Scientist: The target is a bacterial four helix bundle protein: MSEDETIQHGGRGQYKLEAWKASRALVKKIYLLTQSFPKEEMFGLTSQMRRAAVSIPSNIAEGAARAGNKEFAQFLNMARGSLSELETQLLIACDLAYIRSNDPVFDIVDHVSRLITGLHKTVRS

The starting design is a 64-residue minibinder: SLRRDEERAWRDLNRALRALYRFLRRNGPEAETPDNPEYRRLDERLDRAIVRYAVAIHRRRRAQ

This is the structural model for those sequences.
């Protein structure tokens, strides 16, 4: 199971496209999910989750604009950090009974995580 | 300022999300399709807002 089998020539472009698309879908899901949160969270958990979610595609896009693979990898690590923050906030939302622990959003988070990890592997040098 | 540009981009992004959500609430789930011109326009507006926010964040980081 070599890096060559998961990365084809031109495959970085496909991973960028898929990671970017999936992270945007996650933004939409988080926005809709947080619409049902109590109004008191508008400047608390709701705002925090929305900013964490938007940071994911933002870091992917900024990394892709960089000239070097080292810099791109750094932004992909930052995107992973934002995803981890969002997952923690989703768990807090579960603890507060705002969402159920089996909400499909957790599968979306896992999917985005796998795509970012795959993209990160394409930029290692 | 770059800070005000980022704040504006953030507000525009939330406005785009709100407009899309309002459209979907009014028109139901079957309106969420690229064949619906209003949905397509709102979805494209959201895509542009995410890109503009990414640019604003990028510019702030370069200025540090």
């Amino acid at each position: 199971m070599s890096e060559d089998e998961t990365i084809q020539h031109g495959g970085r472009g496909q991973y960028k496209l898929e990671a970017w698309k999936a992270s945007r879908a996650l933004v939409k899901k988080i926005y809709l999910l947080t619409q049902s949160f109590p109004k008191e969270e508008m400047f608390g958990l709701t705002s925090q989750m929305r900013r964490a979610a938007v940071s994911i595609p933002s870091n992917i896009a900024e990394g892709a604009a960089r000239a070097g693979n080292k810099e791109f990898a750094q932004f992909l690590n930052m995107a992973r950090g934002s995803l981890s923050e969002l997952e923690t906030q989703l768990l807090i939302a579960c603890d507060l009974a705002y969402i159920r622990s089996n909400d499909p959003v957790f599968d979306i988070v896992d999917h985005v995580s796998r795509l970012i990890t795959g993209l990160h592997k394409t930029v290692r040098s | 300022s770059l800070r005000r540009d980022e704040e504006r981009a953030w507000r525009d992004l939330n406005r785009a999300l709100r407009a899309l959500y309002r459209f979907l609430r009014r028109n139901g789930p079957e309106a969420e399709t690229p064949d619906n011109p209003e949905y397509r326009r709102l979805d494209e507006r959201l895509d542009r807002a995410i890109v503009r926010y990414a640019v604003a964040i990028h510019r702030r980081r370069r200025a540090q």

Where do they meet?

Colleague: The binder lays two helices against a helical face of the target. Its first reaches target residues including Y31, L32, Q35 and V54, while its second pairs with the target's basic R24 and K28 and extends toward E62. All structures and binding changes here come from a computational model that predicts and assesses interfaces, so none is measured.

Scientist: What happens with the binder changes L13→F, L46→N and I57→M?

Colleague: That candidate underperforms in silico. Originally, L13 rests on target V54 and L46 on target K28, while I57 has no stable partner. The altered binder cannot be placed reliably, so its contacts offer no explanation.

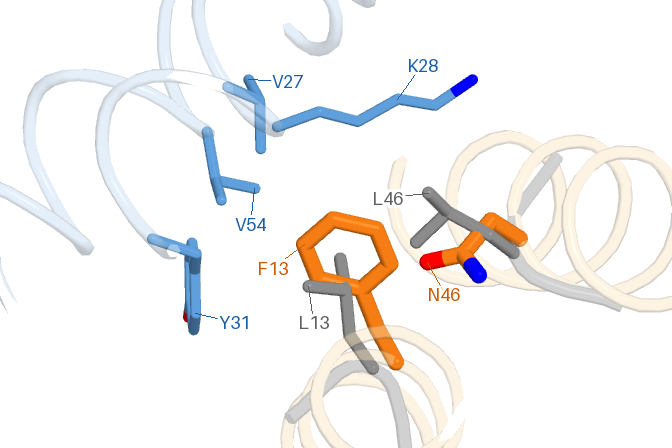
Binder changes L13→F and L46→N near target V27, K28, Y31 and V54, with old side chains gray, new ones orange and target residues blue. Throughout, dashed lines are the polar contacts of just the one model drawn; the text goes by what most predictions agree on, which may be fewer bonds.

Scientist: And L13→F alone?

Colleague: It is expected to hurt, so the starting design remains our reference. The new arrangement is uncertain, but a rigid ring may fit poorly where leucine meets target V54.

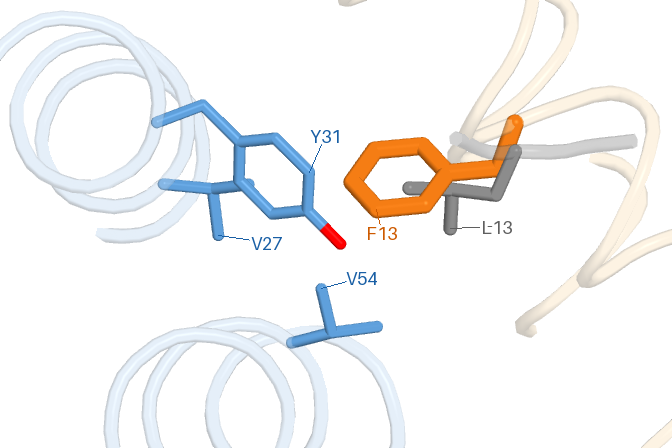
Binder L13→F near target V27, Y31 and V54.

Scientist: How about L17→A, R18→A and H58→M?

Colleague: The calculation strongly favors this candidate, which becomes the reference. A17 keeps leucine's contact with target Y31 but gives up V27, and position 18 grazes target Q35 instead of Y31. M58 trades histidine's hydrogen bond to target E62 for packing against A61 and E62.

The binder also shifts: L13 meets target Y31, L20 meets target L32, and N14 hydrogen-bonds to target R50, while W10 loses its packing. Smaller side chains may let the first helix settle differently, though no single change can take the credit.

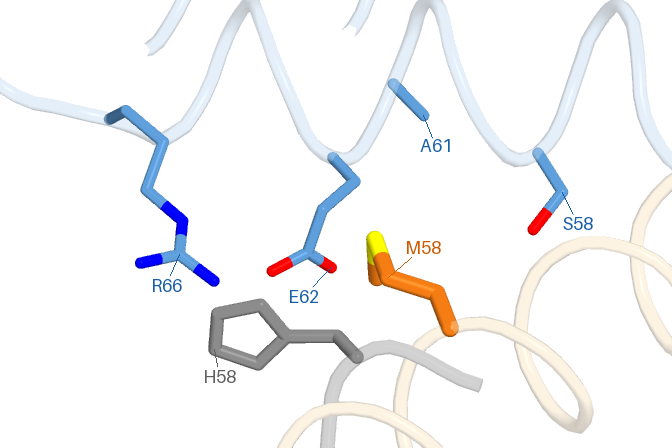
Binder H58→M near target S58, A61, E62 and R66.

Scientist: From there, what do N14→L, L46→Q and M58→S do?

Colleague: They underperform badly in silico, leaving no dependable model of the complex. Leucine cannot reproduce N14's side-chain hydrogen bond to target R50. The polar replacements may also weaken packing where L46 meets target K28 and L32, and where M58 meets target A61 and E62.

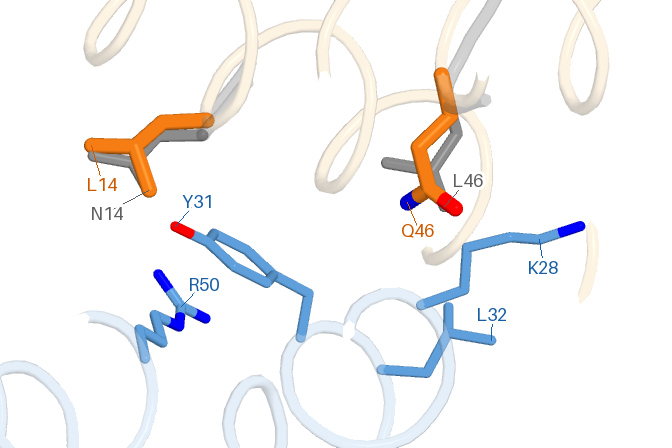
Binder N14→L and L46→Q near target K28, Y31, L32 and R50.

Scientist: What about L20→M, L46→Y and Y53→F?

Colleague: These are expected to hurt considerably. In the reference, L20 touches target L32, L46 touches target K28 and L32, and Y53 lies against target V54. Tyrosine might crowd position 46, but the new geometry is too uncertain to tell.

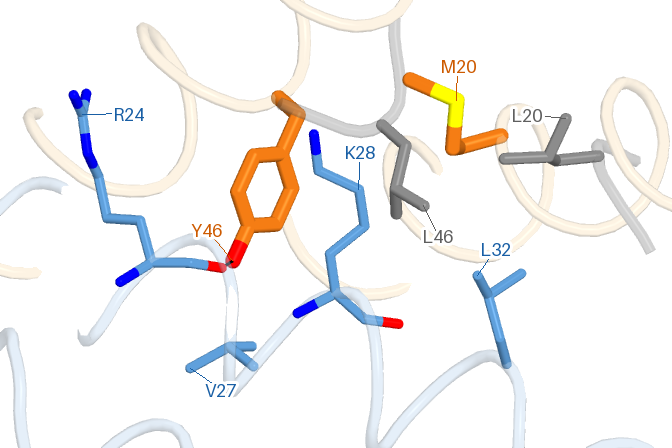
Binder L46→Y and L20→M near target R24, V27, K28 and L32.

Scientist: And Y21→H, I50→T and Y53→L?

Colleague: This candidate far outperforms the reference in silico and replaces it. H21 still meets target Q35, and L53 still meets target V54. T50 retains isoleucine's contacts with target R24 and V27 but releases K28, which now hydrogen-bonds to binder Y39. Perhaps the smaller threonine makes room for that bond. Binder W10 also regains target R51 and V54, although binder N14 and A54 lose their hydrogen bonds to the target.

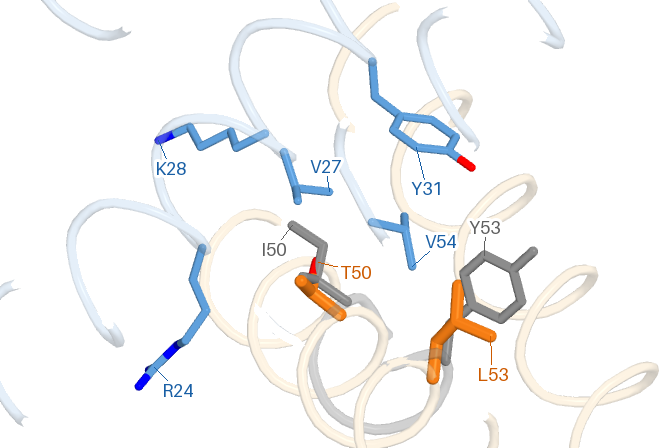
Binder I50→T and Y53→L near target R24, V27, K28, Y31 and V54.

Scientist: How do L46→F, D47→E and R62→A fare?

Colleague: They are heavily disfavored by the calculation. F46 extends leucine's contact with target K28 to V27 and Y31, and E47 preserves the salt bridge to target R24. A62 loses arginine's packing against target E62, but also removes a positive charge near target R66. These contacts do not readily explain the setback.

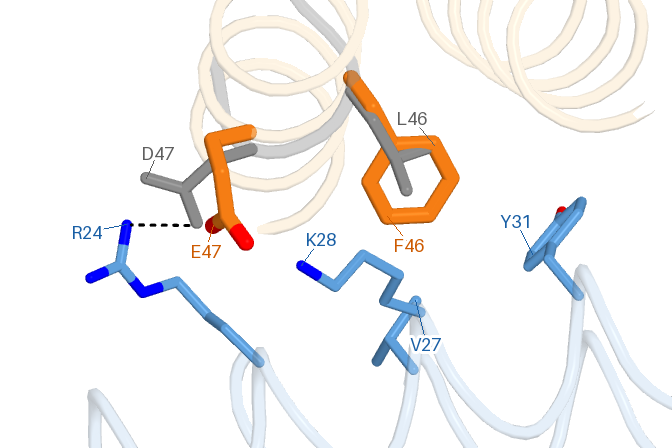
Binder L46→F and D47→E near target R24, V27, K28 and Y31.

Scientist: What of W10→R, V51→G and V55→A?

Colleague: That combination underperforms in silico. Tryptophan's broad ring covers target R51 and V54, whereas R10 brings a like charge close to R51. Glycine reduces V51's packing against target W20 and R24 to a glancing contact with R24. Position 55 has no consistent partner either way. Repulsion and lost packing are both plausible causes.

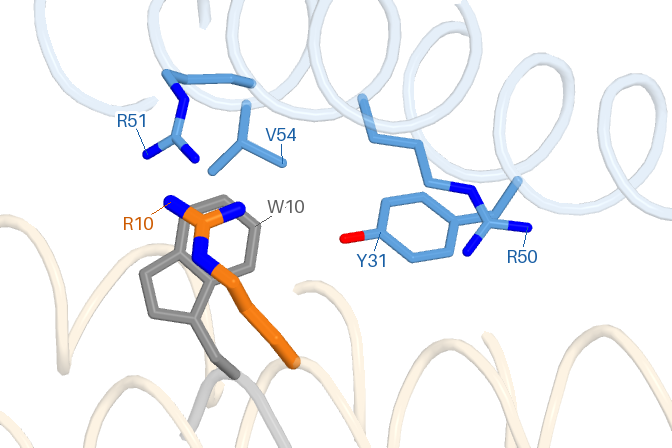
Binder W10→R near target Y31, R50, R51 and V54.

Scientist: Suppose the changes are L13→M, A17→T and D47→E?

Colleague: They are expected to hurt a great deal. Binder positions 13 and 17 still touch target Y31, T17 adds target L32, and E47 keeps the salt bridge to target R24. With those partners retained, the cause is unclear.

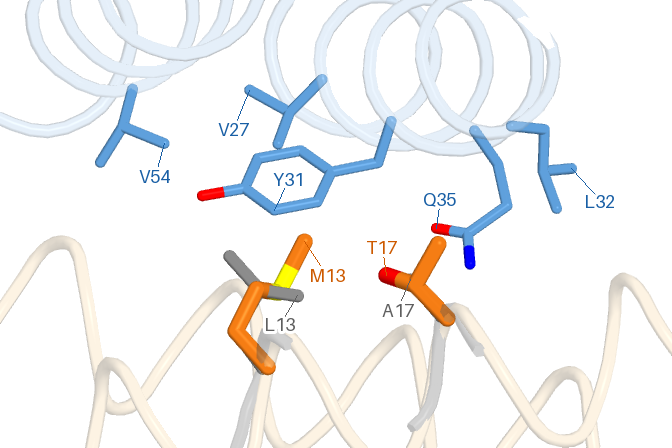
Binder A17→T and L13→M near target V27, Y31, L32, Q35 and V54.

Scientist: And L53→N, A54→L and R62→Y?

Colleague: The calculation strongly disfavors them. Polar N53 only skims target V54, where leucine sat against it. Binder L54 adds target W20 and R24 to alanine's P57 and S58, while Y62 loses target E62. Binder V51 also loses target W20, and Y39 its bond to target K28, so the added bulk may displace useful contacts.

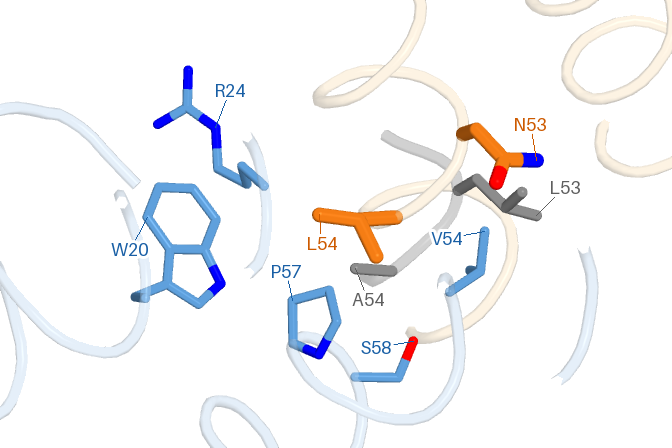
Binder A54→L and L53→N near target W20, R24, V54, P57 and S58.

Scientist: What follows from L13→I, A18→S and R61→K?

Colleague: In silico, this candidate underperforms by a wide margin. Position 13 stays against target Y31, and position 18 still brushes target Q35. K61 loses arginine's hydrogen bond to target N59, but this combination cannot show whether that matters.

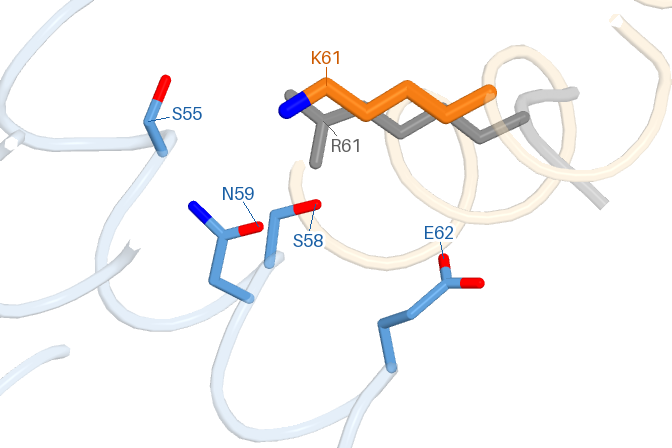
Binder R61→K near target S55, S58, N59 and E62.

Scientist: What does reverting T50→I do alone?

Colleague: It is expected to hurt, so threonine stays. Isoleucine again touches target K28 as well as R24 and V27, while binder Y39 loses its bond to K28 and binder A54 leaves target S58. This supports the idea that a smaller residue at binder position 50 accommodates neighboring contacts.

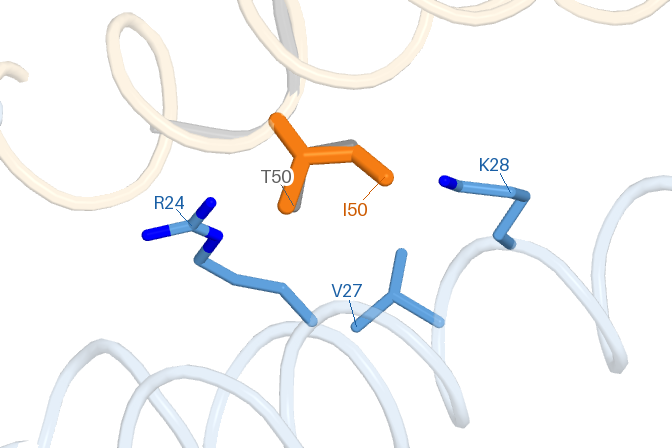
Binder T50→I near target R24, V27 and K28.

Scientist: And reverting H21→Y?

Colleague: That outperforms the reference in silico and is carried forward. Both rings lie against target Q35, so the contacts do not explain the gain, though tyrosine's larger face may cover it better.

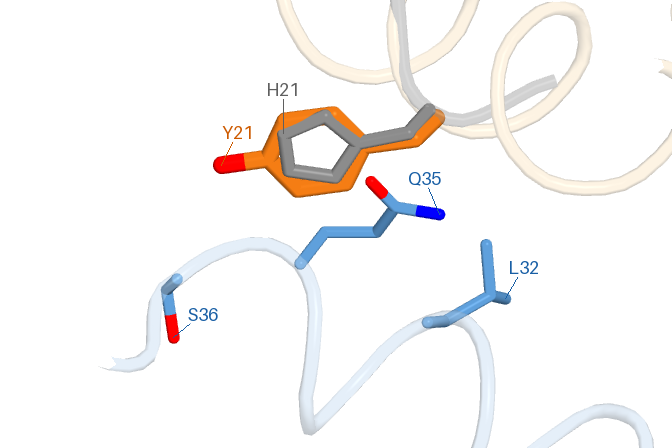
Binder H21→Y near target L32, Q35 and S36.

Scientist: How does R61→K do by itself?

Colleague: The calculation is essentially indifferent, and the reference keeps arginine. Lysine gives up the hydrogen bond to target N59 and just grazes target E62. That bond therefore seems dispensable, pointing to L13→I, A18→S or their combination with lysine as the earlier problem.

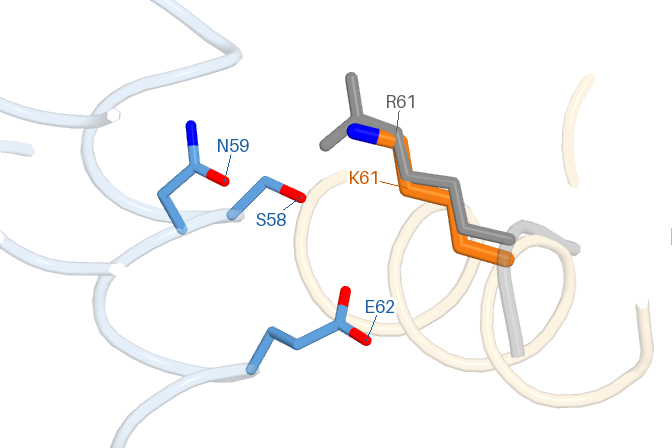
Binder R61→K near target S58, N59 and E62.

Scientist: What about Y21→R?

Colleague: It is sharply disfavored by the calculation. No trustworthy placement emerges, but a flexible, charged chain may be a poor substitute for a ring against target Q35.

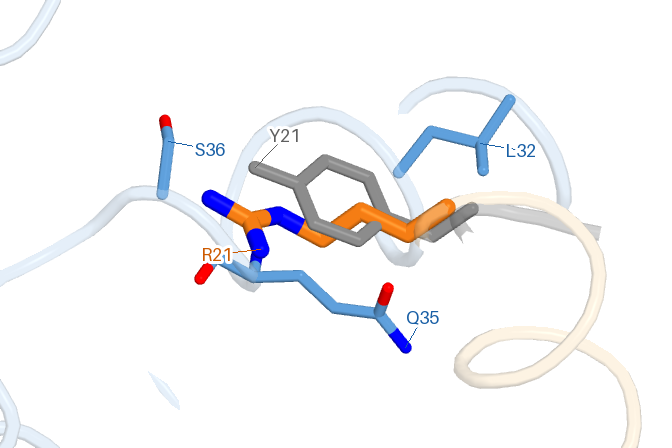
Binder Y21→R near target L32, Q35 and S36.

Scientist: And W10→Y, L20→Y and R62→K?

Colleague: Together they are expected to hurt substantially. Y10 loses tryptophan's hold on target R51 and V54 and scarcely reaches target Y31. Y20 keeps target L32 and adds K28, which loses its bond to binder Y39. K62 brushes target E62 and A65, where arginine sat near target R66. Lost coverage and crowding around K28 may both contribute.

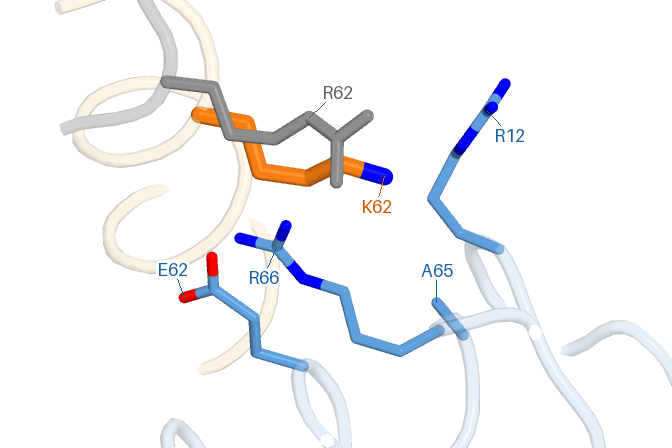
Binder R62→K near target R12, E62, A65 and R66.

Scientist: Which design comes out best overall?

Colleague: The one carrying L17→A, R18→A, I50→T, Y53→L and H58→M, which far outperforms the start in silico and has a confidently predicted interface: SLRRDEERAWRDLNRAAAALYRFLRRNGPEAETPDNPEYRRLDERLDRATVRLAVAIMRRRRAQ

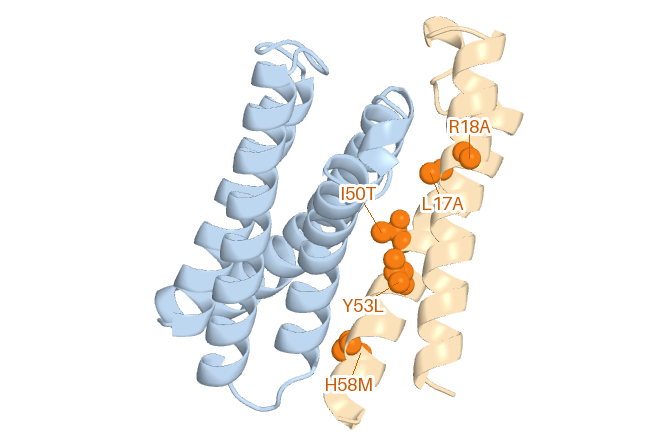
The whole final complex, with the target pale blue, the binder pale orange and side chains that differ from the start as orange spheres.

Scientist: So what does this target want from a binder?

Colleague: On the binder's first helix, the predictions favor aromatic rings flanking aliphatic side chains: W10 against target R51 and V54, L13 and small A17 against target Y31, L20 against target L32, and Y21 against target Q35.

On the second, they favor a design whose acidic D43 and D47 pair with target K28 and R24, with Y39 and L46 also engaging K28 and compact T50 alongside. Nonpolar V51, L53, A54 and M58 cover the target around W20, V54, P57 and A61. Binder position 61 accepts arginine or lysine.

Single changes argue against phenylalanine at binder position 13, isoleucine at 50, and histidine or especially arginine at 21. The predictions also discourage replacing W10 or L46, lengthening D47, or enlarging A17, L20 or A54, though that evidence comes only from combined changes.